Biochemist: The target is an N-acetyltransferase family protein from Vibrio: SLFSSTTKYQLYVATENGVLLGFACSQQYRAISAFDDTVEVTVYLAQEAKGKGLGSKLYTQLFSSIRAYGVHRVLSGVALPNDASVALHKRFGFREVGVFNEYAKKHGQYISSVWLEKAFNVESAL

The starting nanobody, numbered sequentially along its chain, is: EVQLVESGGGLVQPGGSLRLSCAASGRSFSNYIMGWFRQAPGKGRELVASIIGNGGGKYYPDSVEGRFTISRDNAKRMVYLQMNSLRAEDTAVYYCAAIDARTGTPDQDYWGQGTQVTVSS

Structural biologist: Every structure and effect on binding here is a model's prediction, not a laboratory measurement.

Biochemist: What happens with threonine in place of Gly57 in the binder's CDR2, plus asparagine in place of Tyr110 in CDR3?

Structural biologist: The variant ranks worse than the start. Glycine only grazes the target, whereas threonine contacts its Phe3, Gln10 and Leu11 and hydrogen-bonds to its Tyr9 backbone. But asparagine gives up the tyrosine's packing against target Lys106 and His107, and binder Ile52 loses target Gln27. Either substitution could be responsible.

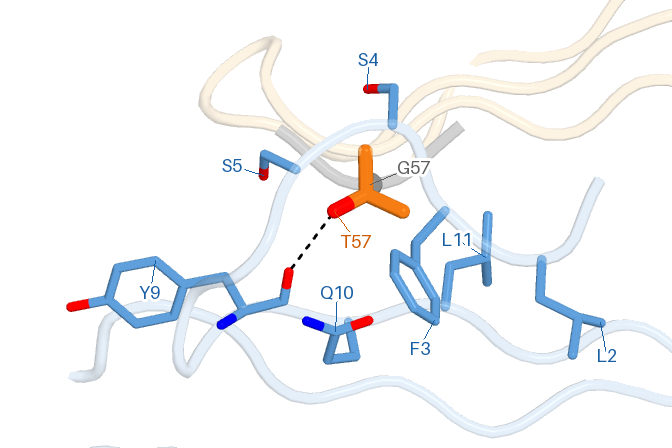
Threonine in place of Gly57 near target Phe3, Tyr9, Gln10 and Leu11, with the old residue gray, the new orange and the target blue. Each close-up shows one of several predicted models, with close polar atoms joined by dashes; only those that persist from model to model count as bonds in the text.

Biochemist: And arginine in place of Tyr59 in CDR2, with tyrosine in place of Arg102 in CDR3?

Structural biologist: The modelled interface deteriorates sharply. Position 59 shifts from target Val13 and Thr15 to Leu11 and Tyr12. Tyr102 still touches target Glu40 but, being neutral, cannot keep the salt bridge, which may contribute.

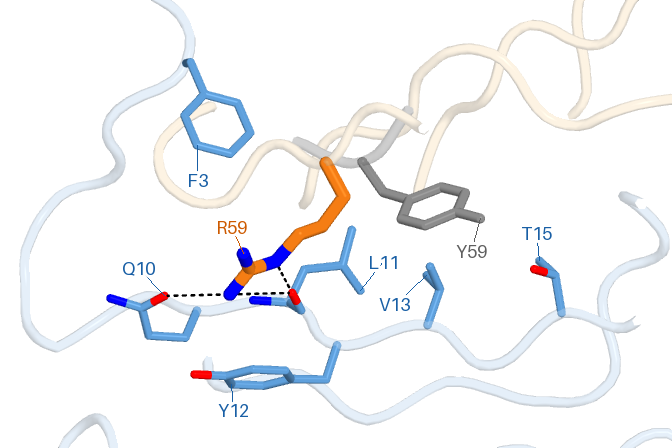
Arginine in place of Tyr59, with target Leu11, Tyr12, Val13 and Thr15.

Biochemist: What about valine in place of Asn31 in CDR1 and tyrosine in place of Gly104 in CDR3?

Structural biologist: It ranks about level, so the start remains the running best. Either residue at 31 only brushes target Gln27. Tyr104 gains packing against target Tyr44 while binder Pro106 loses it, perhaps an even trade.

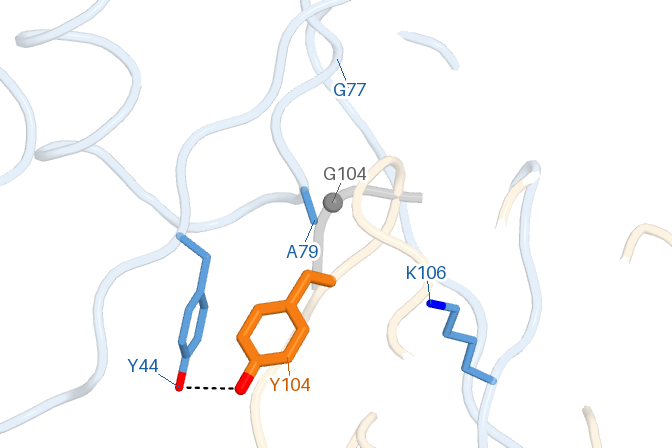
Tyrosine in place of Gly104, with target Tyr44, Gly77 and Ala79.

Biochemist: Phenylalanine in place of Asn54 in CDR2, together with asparagine in place of Tyr110?

Structural biologist: That ranks worse. Phenylalanine keeps target Tyr9 and adds Gln28, but Asn110 finds no lasting partner, although other CDR3 residues pick up target Lys106 and His107. Both variants containing Asn110 fall behind, which suggests the ring matters, but neither isolates it.

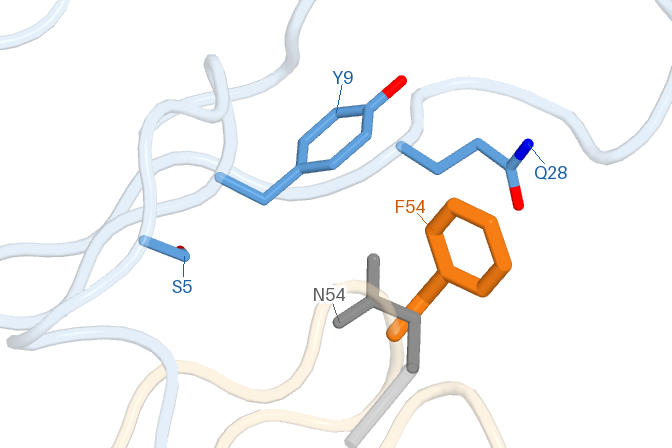
Phenylalanine in place of Asn54, with target Tyr9 and Gln28.

Biochemist: How does arginine in place of Asn54 fare alone?

Structural biologist: The modelled interface improves, making this the running best. Asparagine rests against target Tyr9; arginine instead hydrogen-bonds with Gln27 and the Gln28 backbone and forms a salt bridge with Glu40. Its length and positive charge seem to suit this polar, acidic patch.

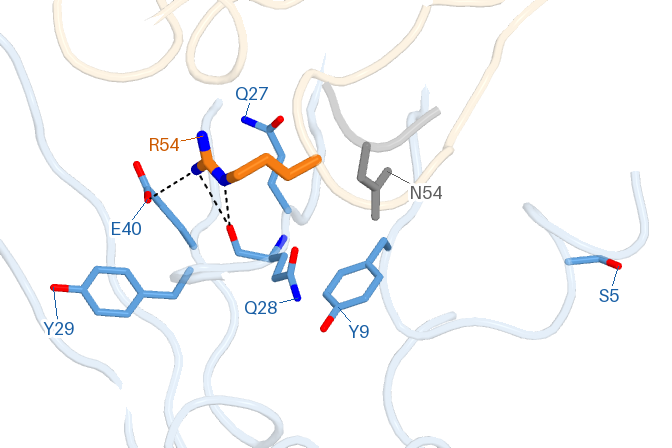
Arginine in place of Asn54, with target Tyr9, Gln27, Gln28 and Glu40.

Biochemist: Keeping Arg54, what about phenylalanine in place of Thr103 and glutamate in place of Asp107, both in CDR3?

Structural biologist: This ranks better, and both carry forward. Where threonine only skims the surface, phenylalanine lies against target Tyr103, Ala104 and Ile111, and its backbone hydrogen-bonds to Lys106. Glu107 makes just a glancing contact with target Tyr44. Covering nonpolar surface is a plausible gain, though the substitutions are not separated.

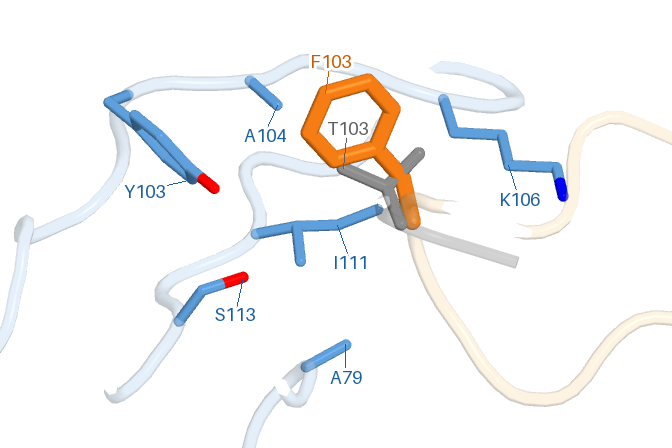
Phenylalanine in place of Thr103, with target Tyr103, Ala104, Lys106 and Ile111.

Biochemist: And arginine in place of Ile52 in CDR2, with tyrosine in place of Phe103?

Structural biologist: It ranks far worse. No reliable binding arrangement emerges, so there are no new contacts to interpret. Ile52 ordinarily nestles among target Tyr9, Leu11, Cys25 and Gln27. Burying a charge there could be costly, as could adding a hydroxyl to the binder's ring at 103.

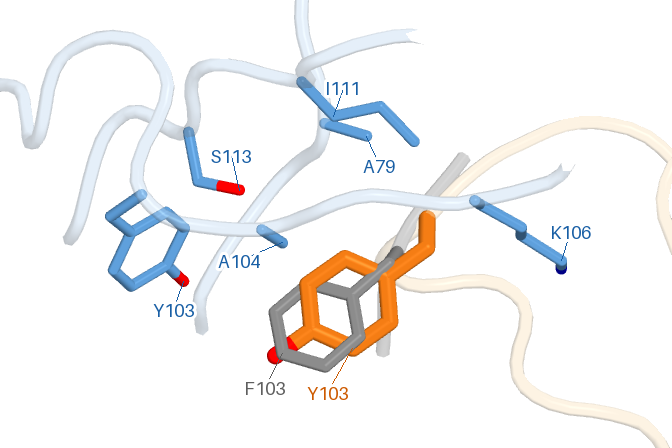
Tyrosine in place of binder Phe103, with the target's Tyr103, Ala104 and Ile111.

Biochemist: What does valine in place of Gly57 do?

Structural biologist: The modelled interface deteriorates greatly. Valine turns glycine's faint contacts into packing against target Ser5, Tyr9, Gln10 and Leu11, but binder Ile52 loses Tyr9. The added side chain may disturb how CDR2 sits.

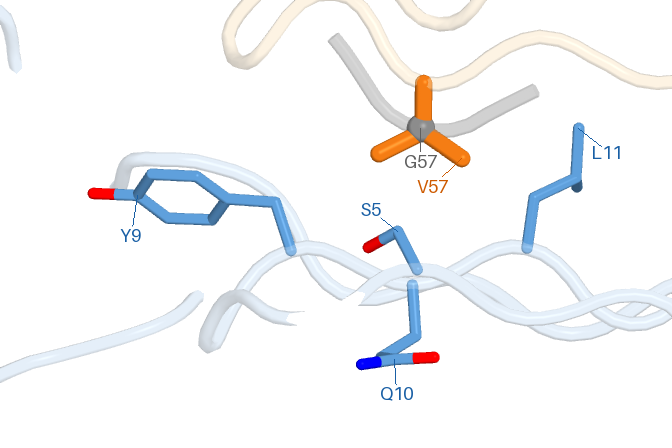
Valine in place of Gly57, with target Ser5, Tyr9, Gln10 and Leu11.

Biochemist: Leucine in place of Ile33 in CDR1, plus lysine in place of Pro106 in CDR3?

Structural biologist: The ranking is essentially unchanged, and neither is kept. Leucine retains target Phe23 and adds Leu11, while lysine loses most of proline's contact with target Tyr44. Binder Arg102 also loses its salt bridge, so gains and losses may cancel.

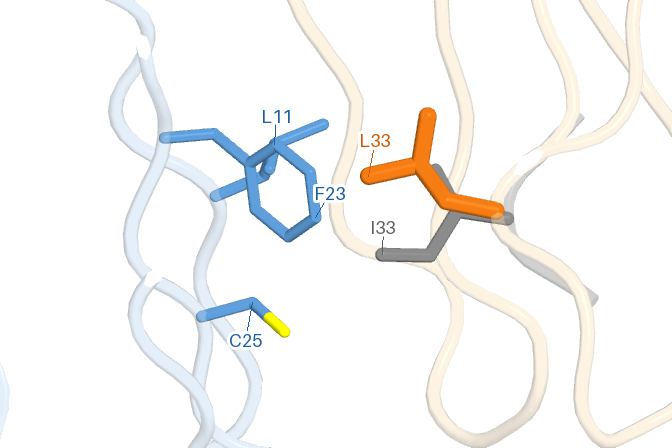
Leucine in place of Ile33, with target Leu11, Phe23 and Cys25.

Biochemist: How about leucine in place of Gly55 in CDR2 and arginine in place of Tyr110?

Structural biologist: That variant ranks much worse. Leucine, like glycine, hardly reaches the target, and arginine loosens the contact with target His107. The backbones of binder Gly53 and Arg54 both lose their hydrogen bonds to target Gln27, suggesting a shifted loop.

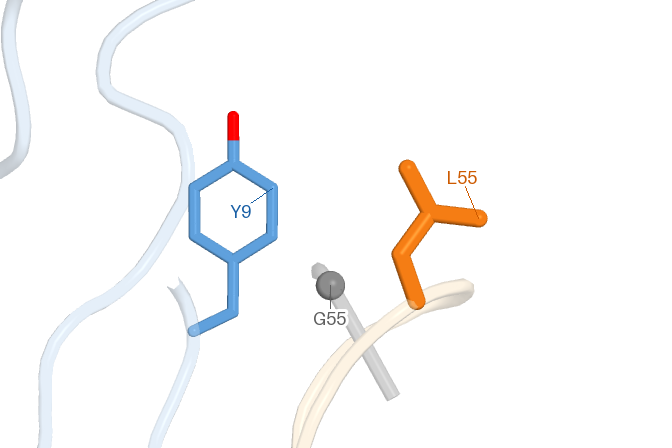
Leucine in place of Gly55, with target Tyr9.

Biochemist: And glutamine in place of Gly55, alone?

Structural biologist: It also ranks far worse. Glutamine merely brushes target Tyr9, and the same hydrogen bonds to Gln27 disappear, so a change at 55 is enough to lose them.

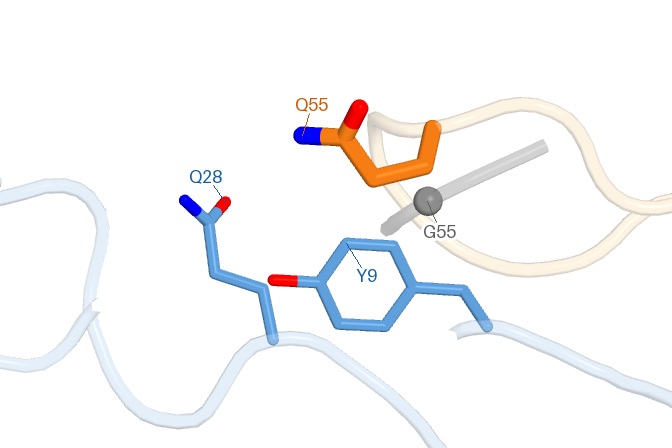
Glutamine in place of Gly55, with target Tyr9 and Gln28.

Biochemist: What about alanine in place of Gly55?

Structural biologist: Even then, the modelled interface deteriorates severely. Alanine sits more snugly against target Tyr9, yet binder Arg54 loses its backbone hydrogen bond to target Gln27, as with every replacement here. Glycine probably allows a backbone shape that side chains disfavor.

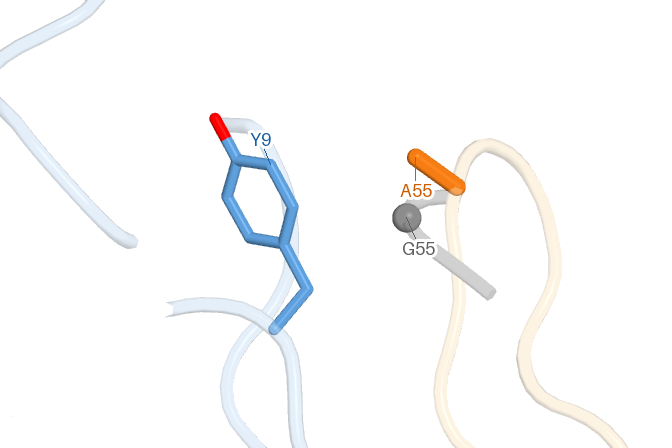
Alanine in place of Gly55, with target Tyr9.

Biochemist: Methionine in place of Gly57?

Structural biologist: This ranks far worse than the running best. Methionine leans on target Tyr9 and Gln10, but binder Ile52 and Tyr59 lose target Tyr9 and Leu11, respectively. A flexible side chain apparently unsettles its neighbors too.

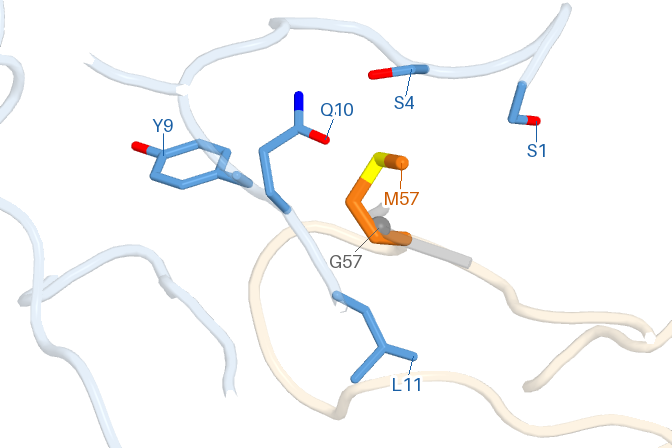
Methionine in place of Gly57, with target Tyr9, Gln10 and Leu11.

Biochemist: And leucine in place of Gly57?

Structural biologist: Again there is a large deterioration. Leucine meets target Gln10 and Leu11, while binder Ile52 and Tyr59 suffer the same losses and Arg54 loses its hydrogen bond to target Gln27. Every variant replacing Gly57 falls behind, so the loop seems to have little room there.

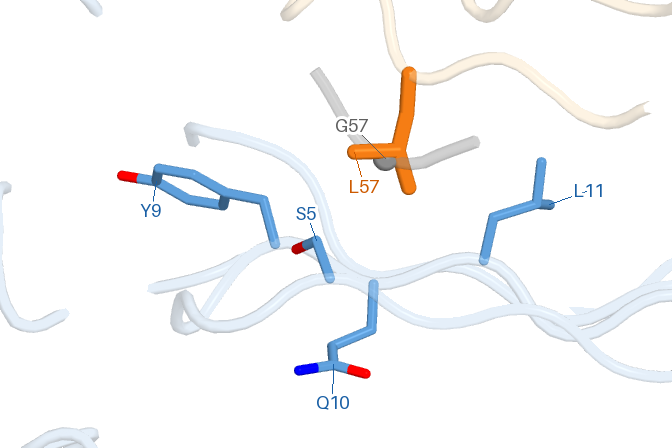
Leucine in place of Gly57, with target Tyr9, Gln10 and Leu11.

Biochemist: What comes of phenylalanine in place of Ile99 and serine in place of Pro106, both in CDR3?

Structural biologist: The modelled interface improves, and both join the running best. Isoleucine contacts target Phe23, whereas phenylalanine spans Leu20, Phe23 and Tyr44. Serine preserves proline's contact with Tyr44. The larger ring plausibly fills this hydrophobic patch better, though removing proline's backbone constraint could also help.

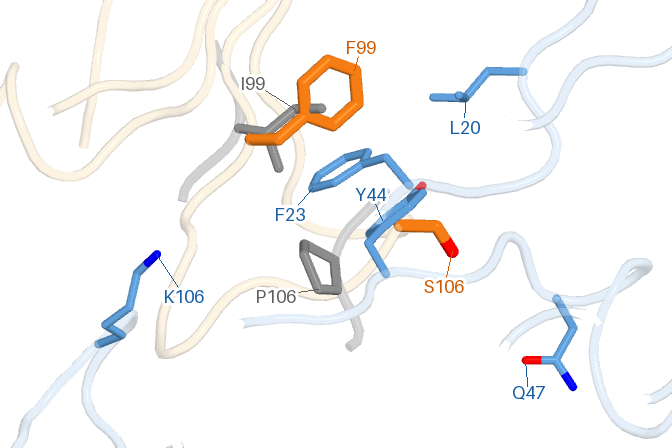
Phenylalanine in place of Ile99 and serine in place of Pro106, with target Leu20, Phe23 and Tyr44.

Biochemist: Histidine in place of Arg54, with asparagine in place of Gln108 in CDR3?

Structural biologist: The pair ranks much worse. Histidine touches target Gln28 but lacks arginine's hydrogen bonds and its salt bridge to Glu40. Asn108 adds packing against target Lys106 and a hydrogen bond to His107, which apparently cannot make up for a shorter, mostly neutral residue at 54.

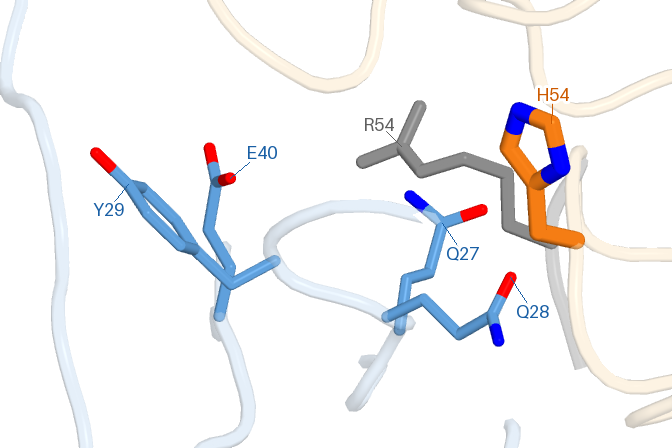
Histidine in place of Arg54, with target Gln27, Gln28 and Glu40.

Biochemist: And leucine in place of Ala101 in CDR3?

Structural biologist: It ranks worse. Alanine's backbone hydrogen bond to target Thr42 gives way to leucine's packing against Phe23 and Thr42, and binder Arg102 loses target Trp115. The extra bulk may push the backbone out of position.

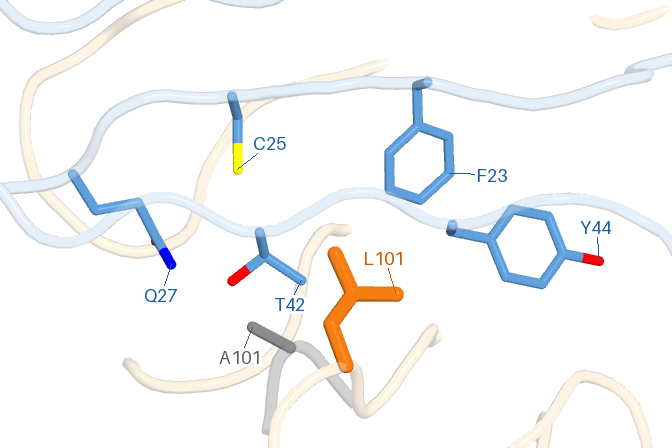
Leucine in place of Ala101, with target Phe23, Thr42 and Tyr44.

Biochemist: Which design comes out best overall?

Structural biologist: The one carrying Arg54, Phe99, Phe103, Ser106 and Glu107. It ranks far better than the start, and its interface is confidently predicted: EVQLVESGGGLVQPGGSLRLSCAASGRSFSNYIMGWFRQAPGKGRELVASIIGRGGGKYYPDSVEGRFTISRDNAKRMVYLQMNSLRAEDTAVYYCAAFDARFGTSEQDYWGQGTQVTVSS

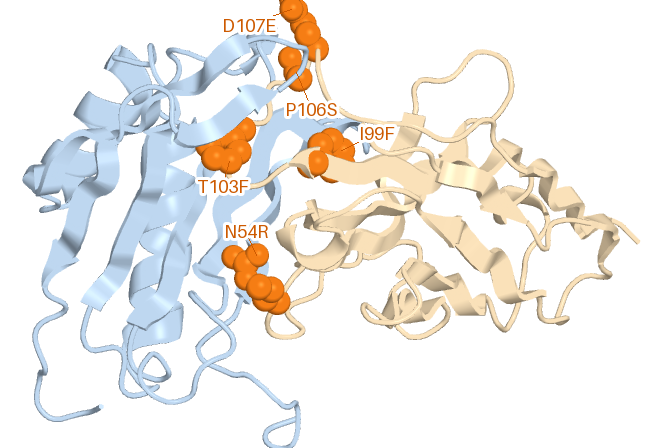
The final complex, with the target pale blue, the binder pale orange and side chains that differ from the start as orange spheres.

Biochemist: So what does this target want from a binder?

Structural biologist: The predictions favor long, positive side chains at binder positions 54 and 102, both pairing with target Glu40; Arg54 is the only substitution shown to help on its own. They also favor phenylalanine at 99, against target Leu20, Phe23 and Tyr44, and at 103, against target Tyr103, Ala104 and Ile111, though each arrives with a companion substitution.

Binder Ile33, Ile52 and Tyr59 supply further hydrophobic packing, and framework Phe37, Glu46 and Leu47 cover the area around target Gly18 and Leu20. Binder Asp100 forms a salt bridge with target Lys106, and binder Asp109 hydrogen-bonds to target Tyr44.

In the binder, the predictions favor keeping glycine at 55 and 57, alanine at 101 and, less certainly, tyrosine at 110. They argue against removing the arginines' charges, possibly against a charge at 52, and against bulk that gains contacts of its own at the expense of neighboring packing and backbone hydrogen bonds.